Biochemist: The target is a Rieske domain-containing protein from Pseudomonadota. Which part of it does our nanobody face?

Target sequence: MKDGKLVPLCGVSDVAPGCAVRAENAGCSYAVFNIEGRIYVTQDECTHGPGSLSEGYVLDDEVECPFHQGRFHVPTGRATCAPATEPLKMWSAQVVDGNVCIDPAEHE

Starting nanobody: QLQLVESGGGLVQAGGSLRLSCTASGRAYLMGWFRQGPGKEREFVALIIVEDDRTYYADSVKGRFTISRDNAKNTLYLQMNSLKSEDTAVYYCAANQGASSGVRQWKYWGKGTRVTVSS

Folding the sequences together gives this model.
């Protein structure tokens, strides 16, 4: 039996297309991206090092980590350019009352 | 380290126009304008993504304000038309070197330039 509970990360209006917002919940950091009007939520920490993906460079549907310049496909979390090799953790985003919300337990 | 210097503020009558400028000492990913009116919290006005010049505006200024950039001069502009008394505020240039757009997540700020709209 699983219990899902949604937590708000940020306002949807806080993240314009091509931009990101960093959100914290229960000691975990999340990156909220807006890619051409669609909202995606990933872990904020790059899988290859300590870089913050929300502070990186968004180009089309990829983000480049500012620390080691690994790149990820935001809609899927897939690593697309070395030194990144491990995919990002992803959560399903829901917009509830103007807020981007996730279920943190969705990721196992 | 990124430094931002605003200019162009002043006194203008309602219905008038004013153009603000902000010169940056280096390259940013996001540049934008914020404002703080008397007794109010700082609020978003407009932003531009430097790489491709996509722009976004607060609803309160859409159709009246235009954000733009001169890449060669590394200068951000805000053209403000059809000014209203509620546009009276200190206007701040802001920038980030990454995609973070949250109101509290903008890292670099100018000192501000005052705009007063008289009725």
């Amino acid at each position: 039996m699983k219990d899902g509970k949604l937590v708000p990360l940020c306002g949807v209006s806080d993240v314009a297309p091509g931009c990101a917002v960093r959100a914290e919940n229960a000691g975990c950091s999340y990156a909220v991206f807006n890619i051409e009007g669609r909202i995606y939520v990933t872990q904020d920490e790059c899988t290859h090092g300590p870089g913050s993906l929300s502070e990186g460079y968004v180009l089309d549907d990829e983000v480049e980590c500012p620390f080691h310049q690994g790149r990820f496909h935001v809609p899927t979390g897939r690593a697309t350019c070395a030194p990144a090799t491990e995919p990002l953790k992803m959560w399903s985003a829901q917009v509830v009352d103007g807020n981007v919300c996730i279920d943190p337990a969705e990721h196992e | 380290q990124l430094q931002l210097v605003e200019s162009g503020g002043g006194l203008v009558q309602a219905g008038g126009s004013l153009r603000l400028s902000c010169t940056a000492s280096g390259r940013a990913y996001l540049m934008g304008w914020f404002r703080q009116g008397p007794g109010k919290e700082r609020e978003f006005v407009a932003l531009i993504i430097v790489e491709d010049d996509r722009t976004y505006y607060a609803d309160s200024v859409k159709g009246r304000f235009t954000i733009s950039r001169d890449n060669a001069k590394n200068t951000l502009y805000l053209q403000m038309n059809s000014l209203k008394s509620e546009d009276t505020a200190v206007y701040y240039c802001a920038a980030n070197q990454g995609a973070s757009s949250g109101v509290r997540q903008w890292k670099y700020w100018g000192k501000g330039t005052r705009v007063t709209v008289s009725s």

Structural biologist: Mainly two stretches of strand and loop, S13 to R22 and S54 to L59, numbering sequentially along each chain. All structures and effects on binding here are a prediction model's presumably reasonable guesses, not measurements.

Biochemist: The best design so far is our template for each candidate. What does the nanobody mutation Q105→N do?

Structural biologist: It is predicted to destabilize the complex severely. Q105, in CDR3, lies against target R22 and hydrogen-bonds to its backbone. With asparagine, no reliable binding pose emerges. The amide survives, but one methylene shorter it probably cannot reach.

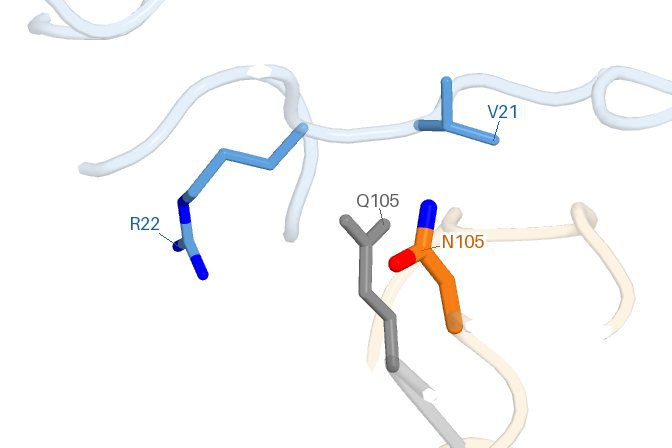
Q105→N beside target V21 and R22, with the old side chain gray, the new one orange and target residues blue. Here and below, any dashes link polar atoms that lie close in one sampled model; a bond that most other predictions lack is treated as absent in the text.

Biochemist: What about I49→V together with Y56→F?

Structural biologist: That candidate underperforms badly in silico. Around CDR2, I49 rests on target G18 and C19, and Y56 on target A16 and P17. Removing a methyl and a hydroxyl leaves the nanobody's placement uncertain, and the pair cannot tell us which loss matters.

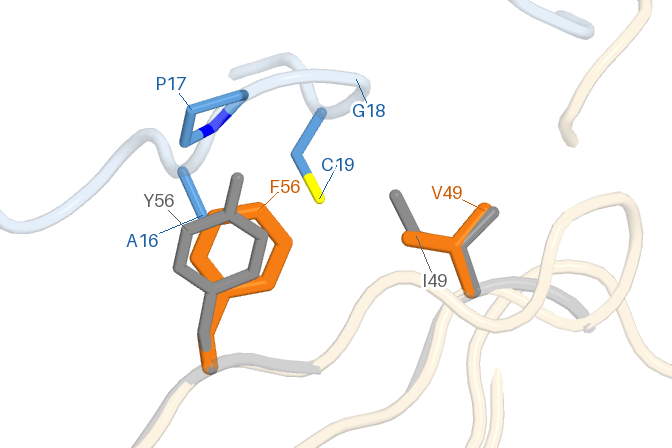
I49→V and Y56→F laid onto the template's pose, near target A16 to C19.

Biochemist: And L30→S, in CDR1?

Structural biologist: It is predicted to bind far worse. L30 leans on target C19, and the serine variant has no dependable pose. A small polar side chain presumably cannot cover that fairly hydrophobic cysteine as leucine does.

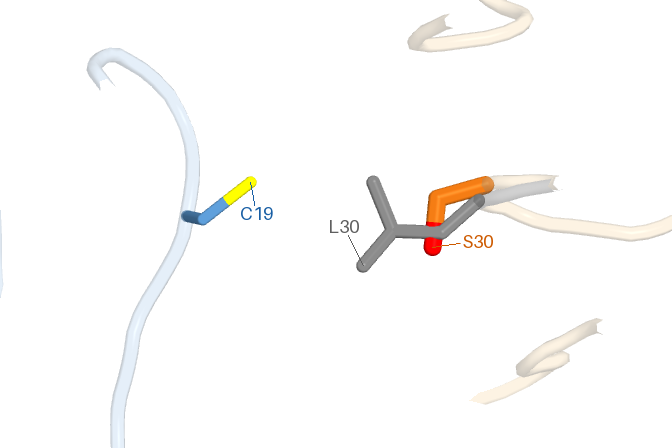
L30→S on the template's pose, beside target C19.

Biochemist: How does S100→G fare in CDR3?

Structural biologist: The calculation strongly disfavors it. S100 hydrogen-bonds to the backbone of target S54 through both its own backbone and its hydroxyl. Glycine removes the hydroxyl and loosens the loop, either of which could explain why no convincing complex forms.

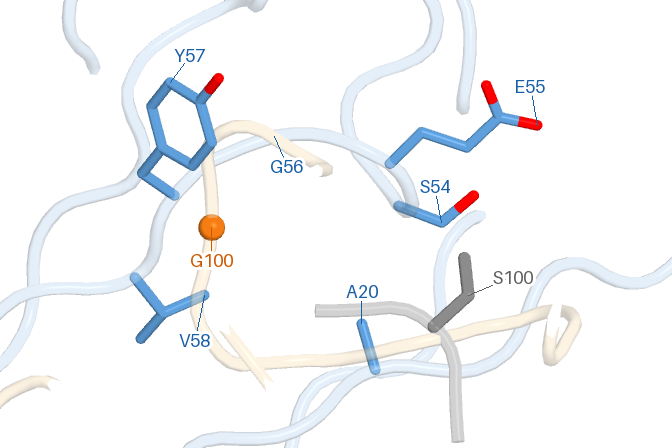
S100→G on the template's pose, near target A20 and S54 to V58.

Biochemist: What happens with Y56→M?

Structural biologist: It is predicted to be very damaging, so the starting design remains the template. The tyrosine sits against target A16 and P17, whereas the methionine variant cannot be placed with confidence. A long, flexible, nonpolar chain may fit this loop poorly.

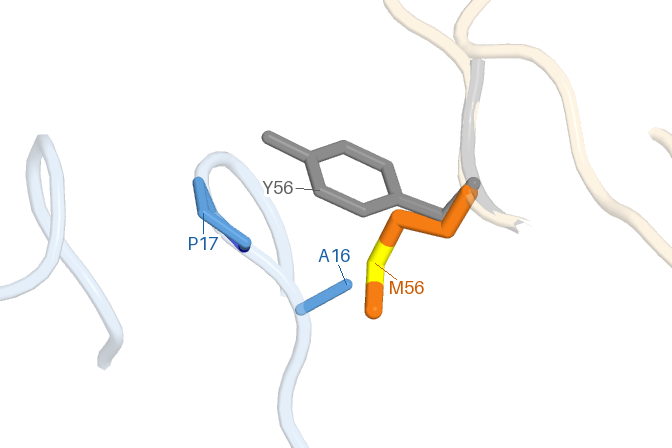
Y56→M on the template's pose, beside target A16 and P17.

Biochemist: And E51→K with R54→K, both in CDR2?

Structural biologist: This pair is predicted to stabilize the complex, and both mutations enter the template. Nanobody E51 has no steady partner, but K51 lies against target L59, plausibly through its methylene chain. Nanobody R54 only grazes target P17 and G18, and K54 makes no lasting contact. The new packing is a tempting explanation, though the pair does not isolate it.

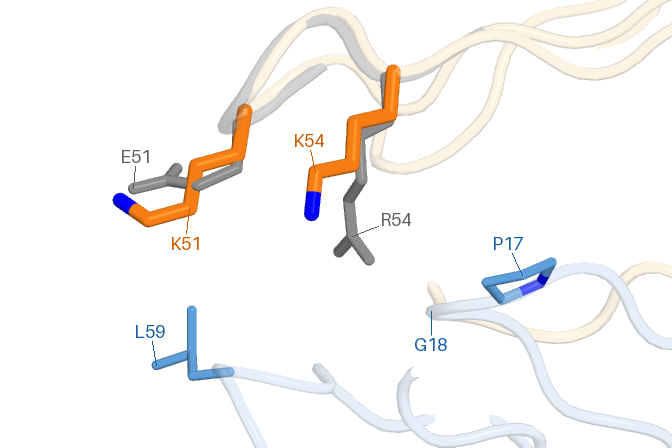
E51→K and R54→K with target P17, G18 and L59.

Biochemist: What comes of S100→L plus Q105→W?

Structural biologist: Predicted binding is much worse, with no trustworthy pose. The template's serine and glutamine side chains bond to the target backbone at S54 and R22. Bulky, largely hydrophobic replacements probably forfeit those bonds and may crowd the interface, but their effects cannot be separated.

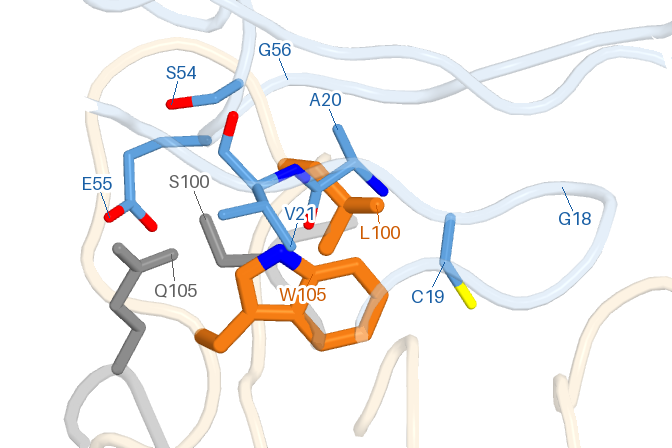
S100→L and Q105→W on the template's pose, near target G18 to V21 and S54 to G56.

Biochemist: How about G102→I, in the same loop?

Structural biologist: It is heavily disfavored by the calculation. G102 just brushes target D14, A20 and V21, and isoleucine yields no settled arrangement. There may be no room for a branched side chain, or the loop may need backbone angles that glycine adopts easily.

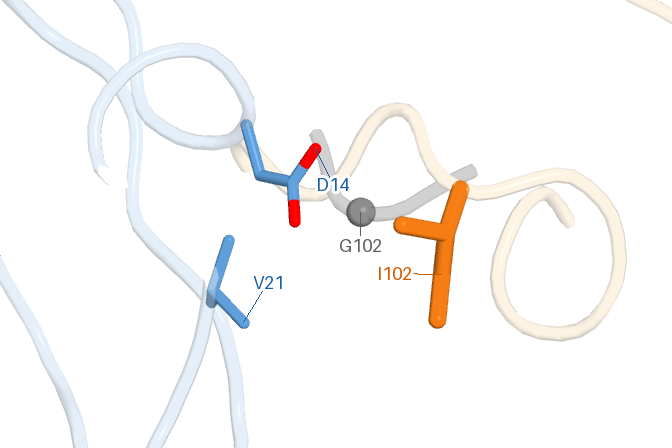
G102→I on the template's pose, beside target D14 and V21.

Biochemist: What does L47→N do, in the framework just before CDR2?

Structural biologist: It is predicted to be tolerated, with essentially no change, so the template keeps leucine. L47 presses on target C19, while asparagine only skims target A16 and C19. That suggests this leucine's packing is dispensable.

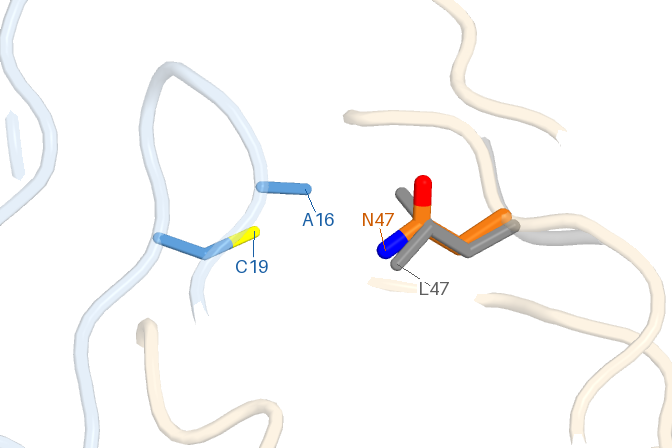
L47→N with target A16 and C19.

Biochemist: And Q105→Y combined with K107→Q?

Structural biologist: Together they are predicted to destabilize the complex greatly, leaving its geometry unresolved. Nanobody K107 forms a salt bridge with target E55 in the starting design but has no steady contact in this template. Losing the glutamine's hold on target R22 therefore seems the likelier cause, although the charge change could contribute.

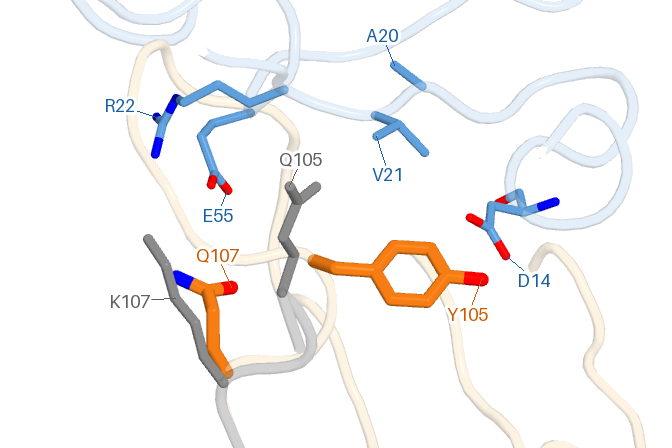
Q105→Y and K107→Q on the template's pose, near target D14, A20 to R22 and E55.

Biochemist: How does Y56→N compare?

Structural biologist: It outperforms the template in silico and is carried forward. Tyrosine touches target A16 and P17, while asparagine keeps only A16. The contacts do not explain the gain. Given the methionine result, a compact polar group may simply suit this spot.

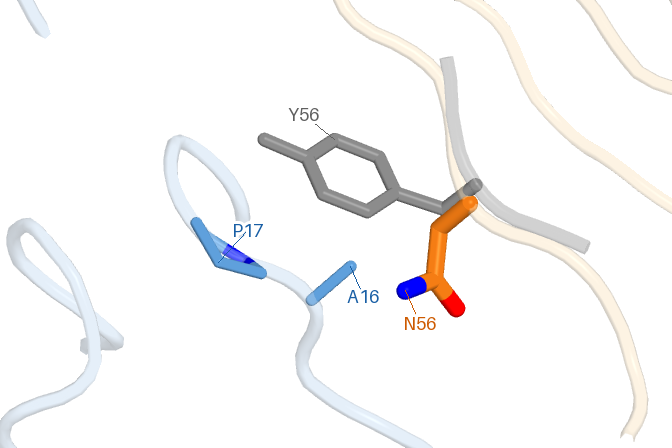
Y56→N with target A16 and P17.

Biochemist: What about I49→L?

Structural biologist: That is predicted to be highly damaging. In this template I49 sits against target G18, and with leucine no credible pose appears. The two side chains are isomers, so shape is the likely issue: isoleucine's branch near the backbone may fit the surface that a glycine leaves exposed.

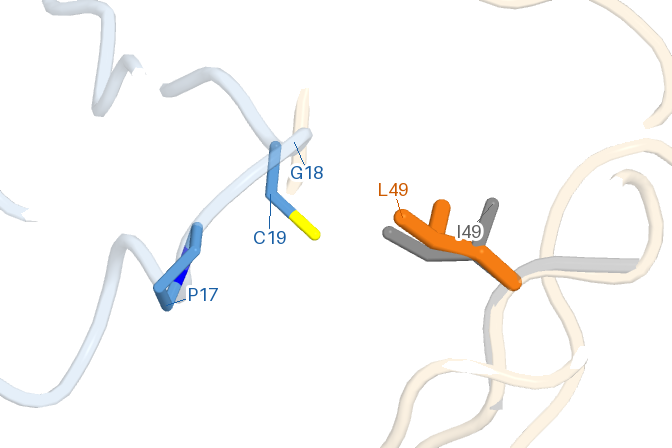
I49→L on the template's pose, beside target P17, G18 and C19.

Biochemist: And L47→H?

Structural biologist: It is predicted to be advantageous, and histidine joins the template. Leucine's packing against target C19 gives way to glancing contact with A16 and C19. Asparagine makes similarly light contact without a benefit, so the contacts leave histidine's advantage unexplained.

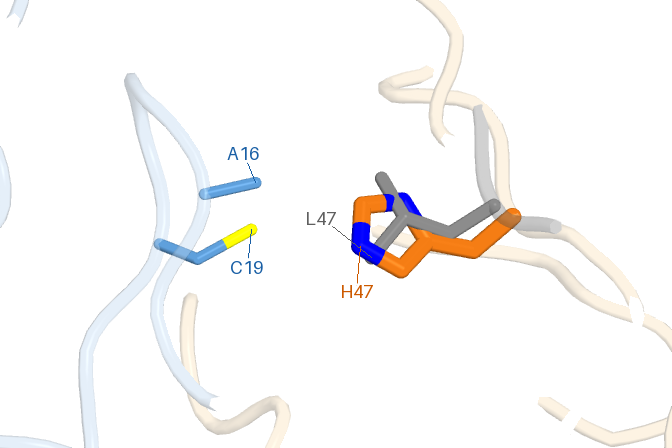
L47→H with target A16 and C19.

Biochemist: What does S100→G do on this template?

Structural biologist: Again it underperforms by a wide margin in silico. The serine's hydrogen bonds to the target S54 backbone give way to an uncertain pose. The mutations gained elsewhere apparently cannot compensate.

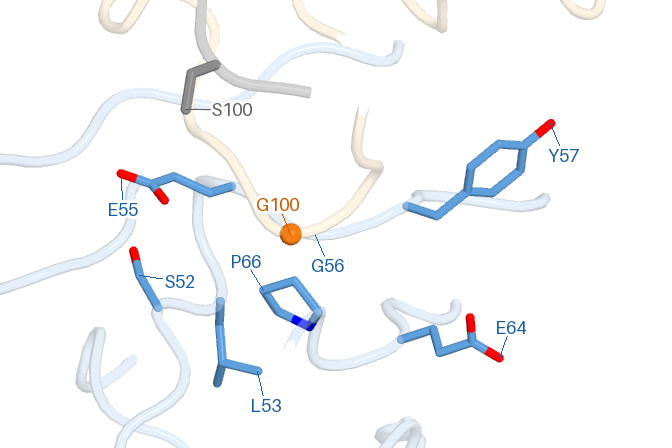
S100→G on the template's pose, with target residues including E55, G56 and Y57.

Biochemist: How does K51→D with Q105→S turn out?

Structural biologist: It is predicted to bind far worse. Nanobody D51 gains a hydrogen bond to target Y57 in place of the lysine's packing on L59, while S105 has no steady contact where glutamine holds target R22. The new bond seems a poor trade, though neither mutation can be blamed alone.

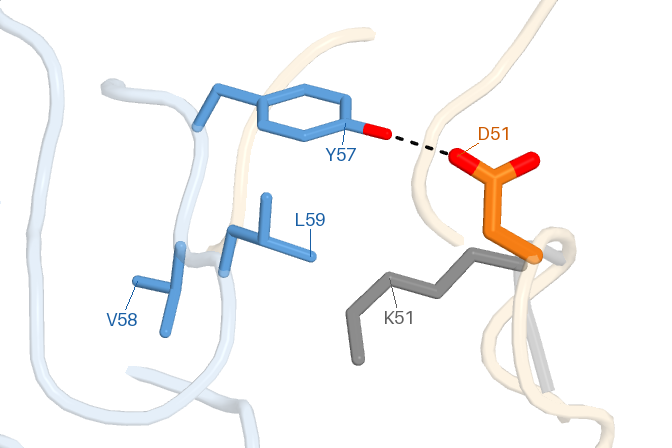
K51→D with target Y57, V58 and L59.

Biochemist: And K51→E with G98→L?

Structural biologist: The calculation disfavors that pair sharply and finds no reliable pose. Restoring glutamate removes the lysine that meets target L59. Nanobody G98 lightly touches target E55 and G56, so leucine might clash there or distort CDR3. Either mutation, or both, could be responsible.

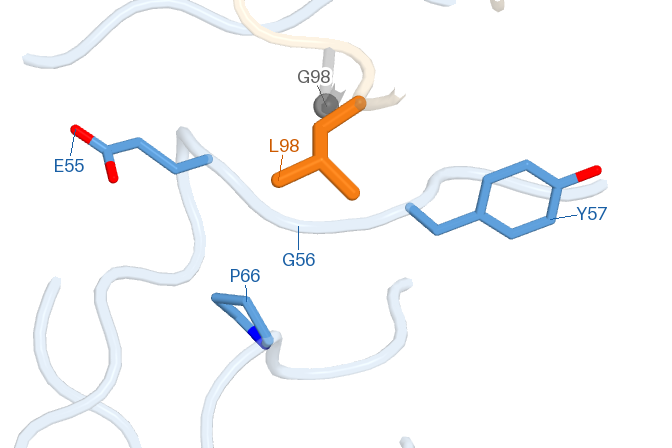
G98→L with target E55, G56, Y57 and P66.

Biochemist: Which design comes out best overall?

Structural biologist: The template carrying L47→H, E51→K, R54→K and Y56→N. It is predicted to bind far better than the start, with a confidently modelled interface.

Its sequence: QLQLVESGGGLVQAGGSLRLSCTASGRAYLMGWFRQGPGKEREFVAHIIVKDDKTNYADSVKGRFTISRDNAKNTLYLQMNSLKSEDTAVYYCAANQGASSGVRQWKYWGKGTRVTVSS

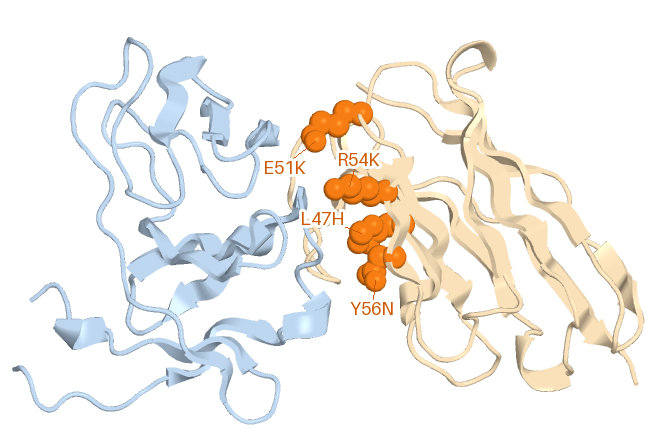
The whole final complex, with the target pale blue, the nanobody pale orange and side chains that differ from the start as orange spheres.

Biochemist: So what does this target want from a binder?

Structural biologist: The predictions favor hydrogen bonds to its backbone, arranged around a small hydrophobic patch. In CDR3, A99 pairs backbone to backbone with target A20 and G56, S100 bonds to target S54, S101 to target D14 and A20, and Q105 to target R22. From CDR1, Y29 bonds to the backbone of target G18 and V58 and rests against Y57 and V58. Nanobody L30, I49, A99 and S101 gather around target C19. The roles of Y29, A99 and S101 rest on modelled contacts alone, since no candidate changes them.

For the nanobody's side chains, the calculation favors leucine at 30, isoleucine at 49, serine at 100, glycine at 102 and the full reach of glutamine at 105. Around that core it prefers histidine at 47, asparagine at 56, and lysines at 51 and 54 as a pair, with K51 meeting target L59. It disfavors shortening Q105, stripping S100 of its side chain, making 30 small and polar, shifting the branch at 49, and placing methionine at 56. Added bulk in CDR3 also looks best avoided, most clearly at 102, since the bulky replacements at 98, 100 and 105 appear only in pairs.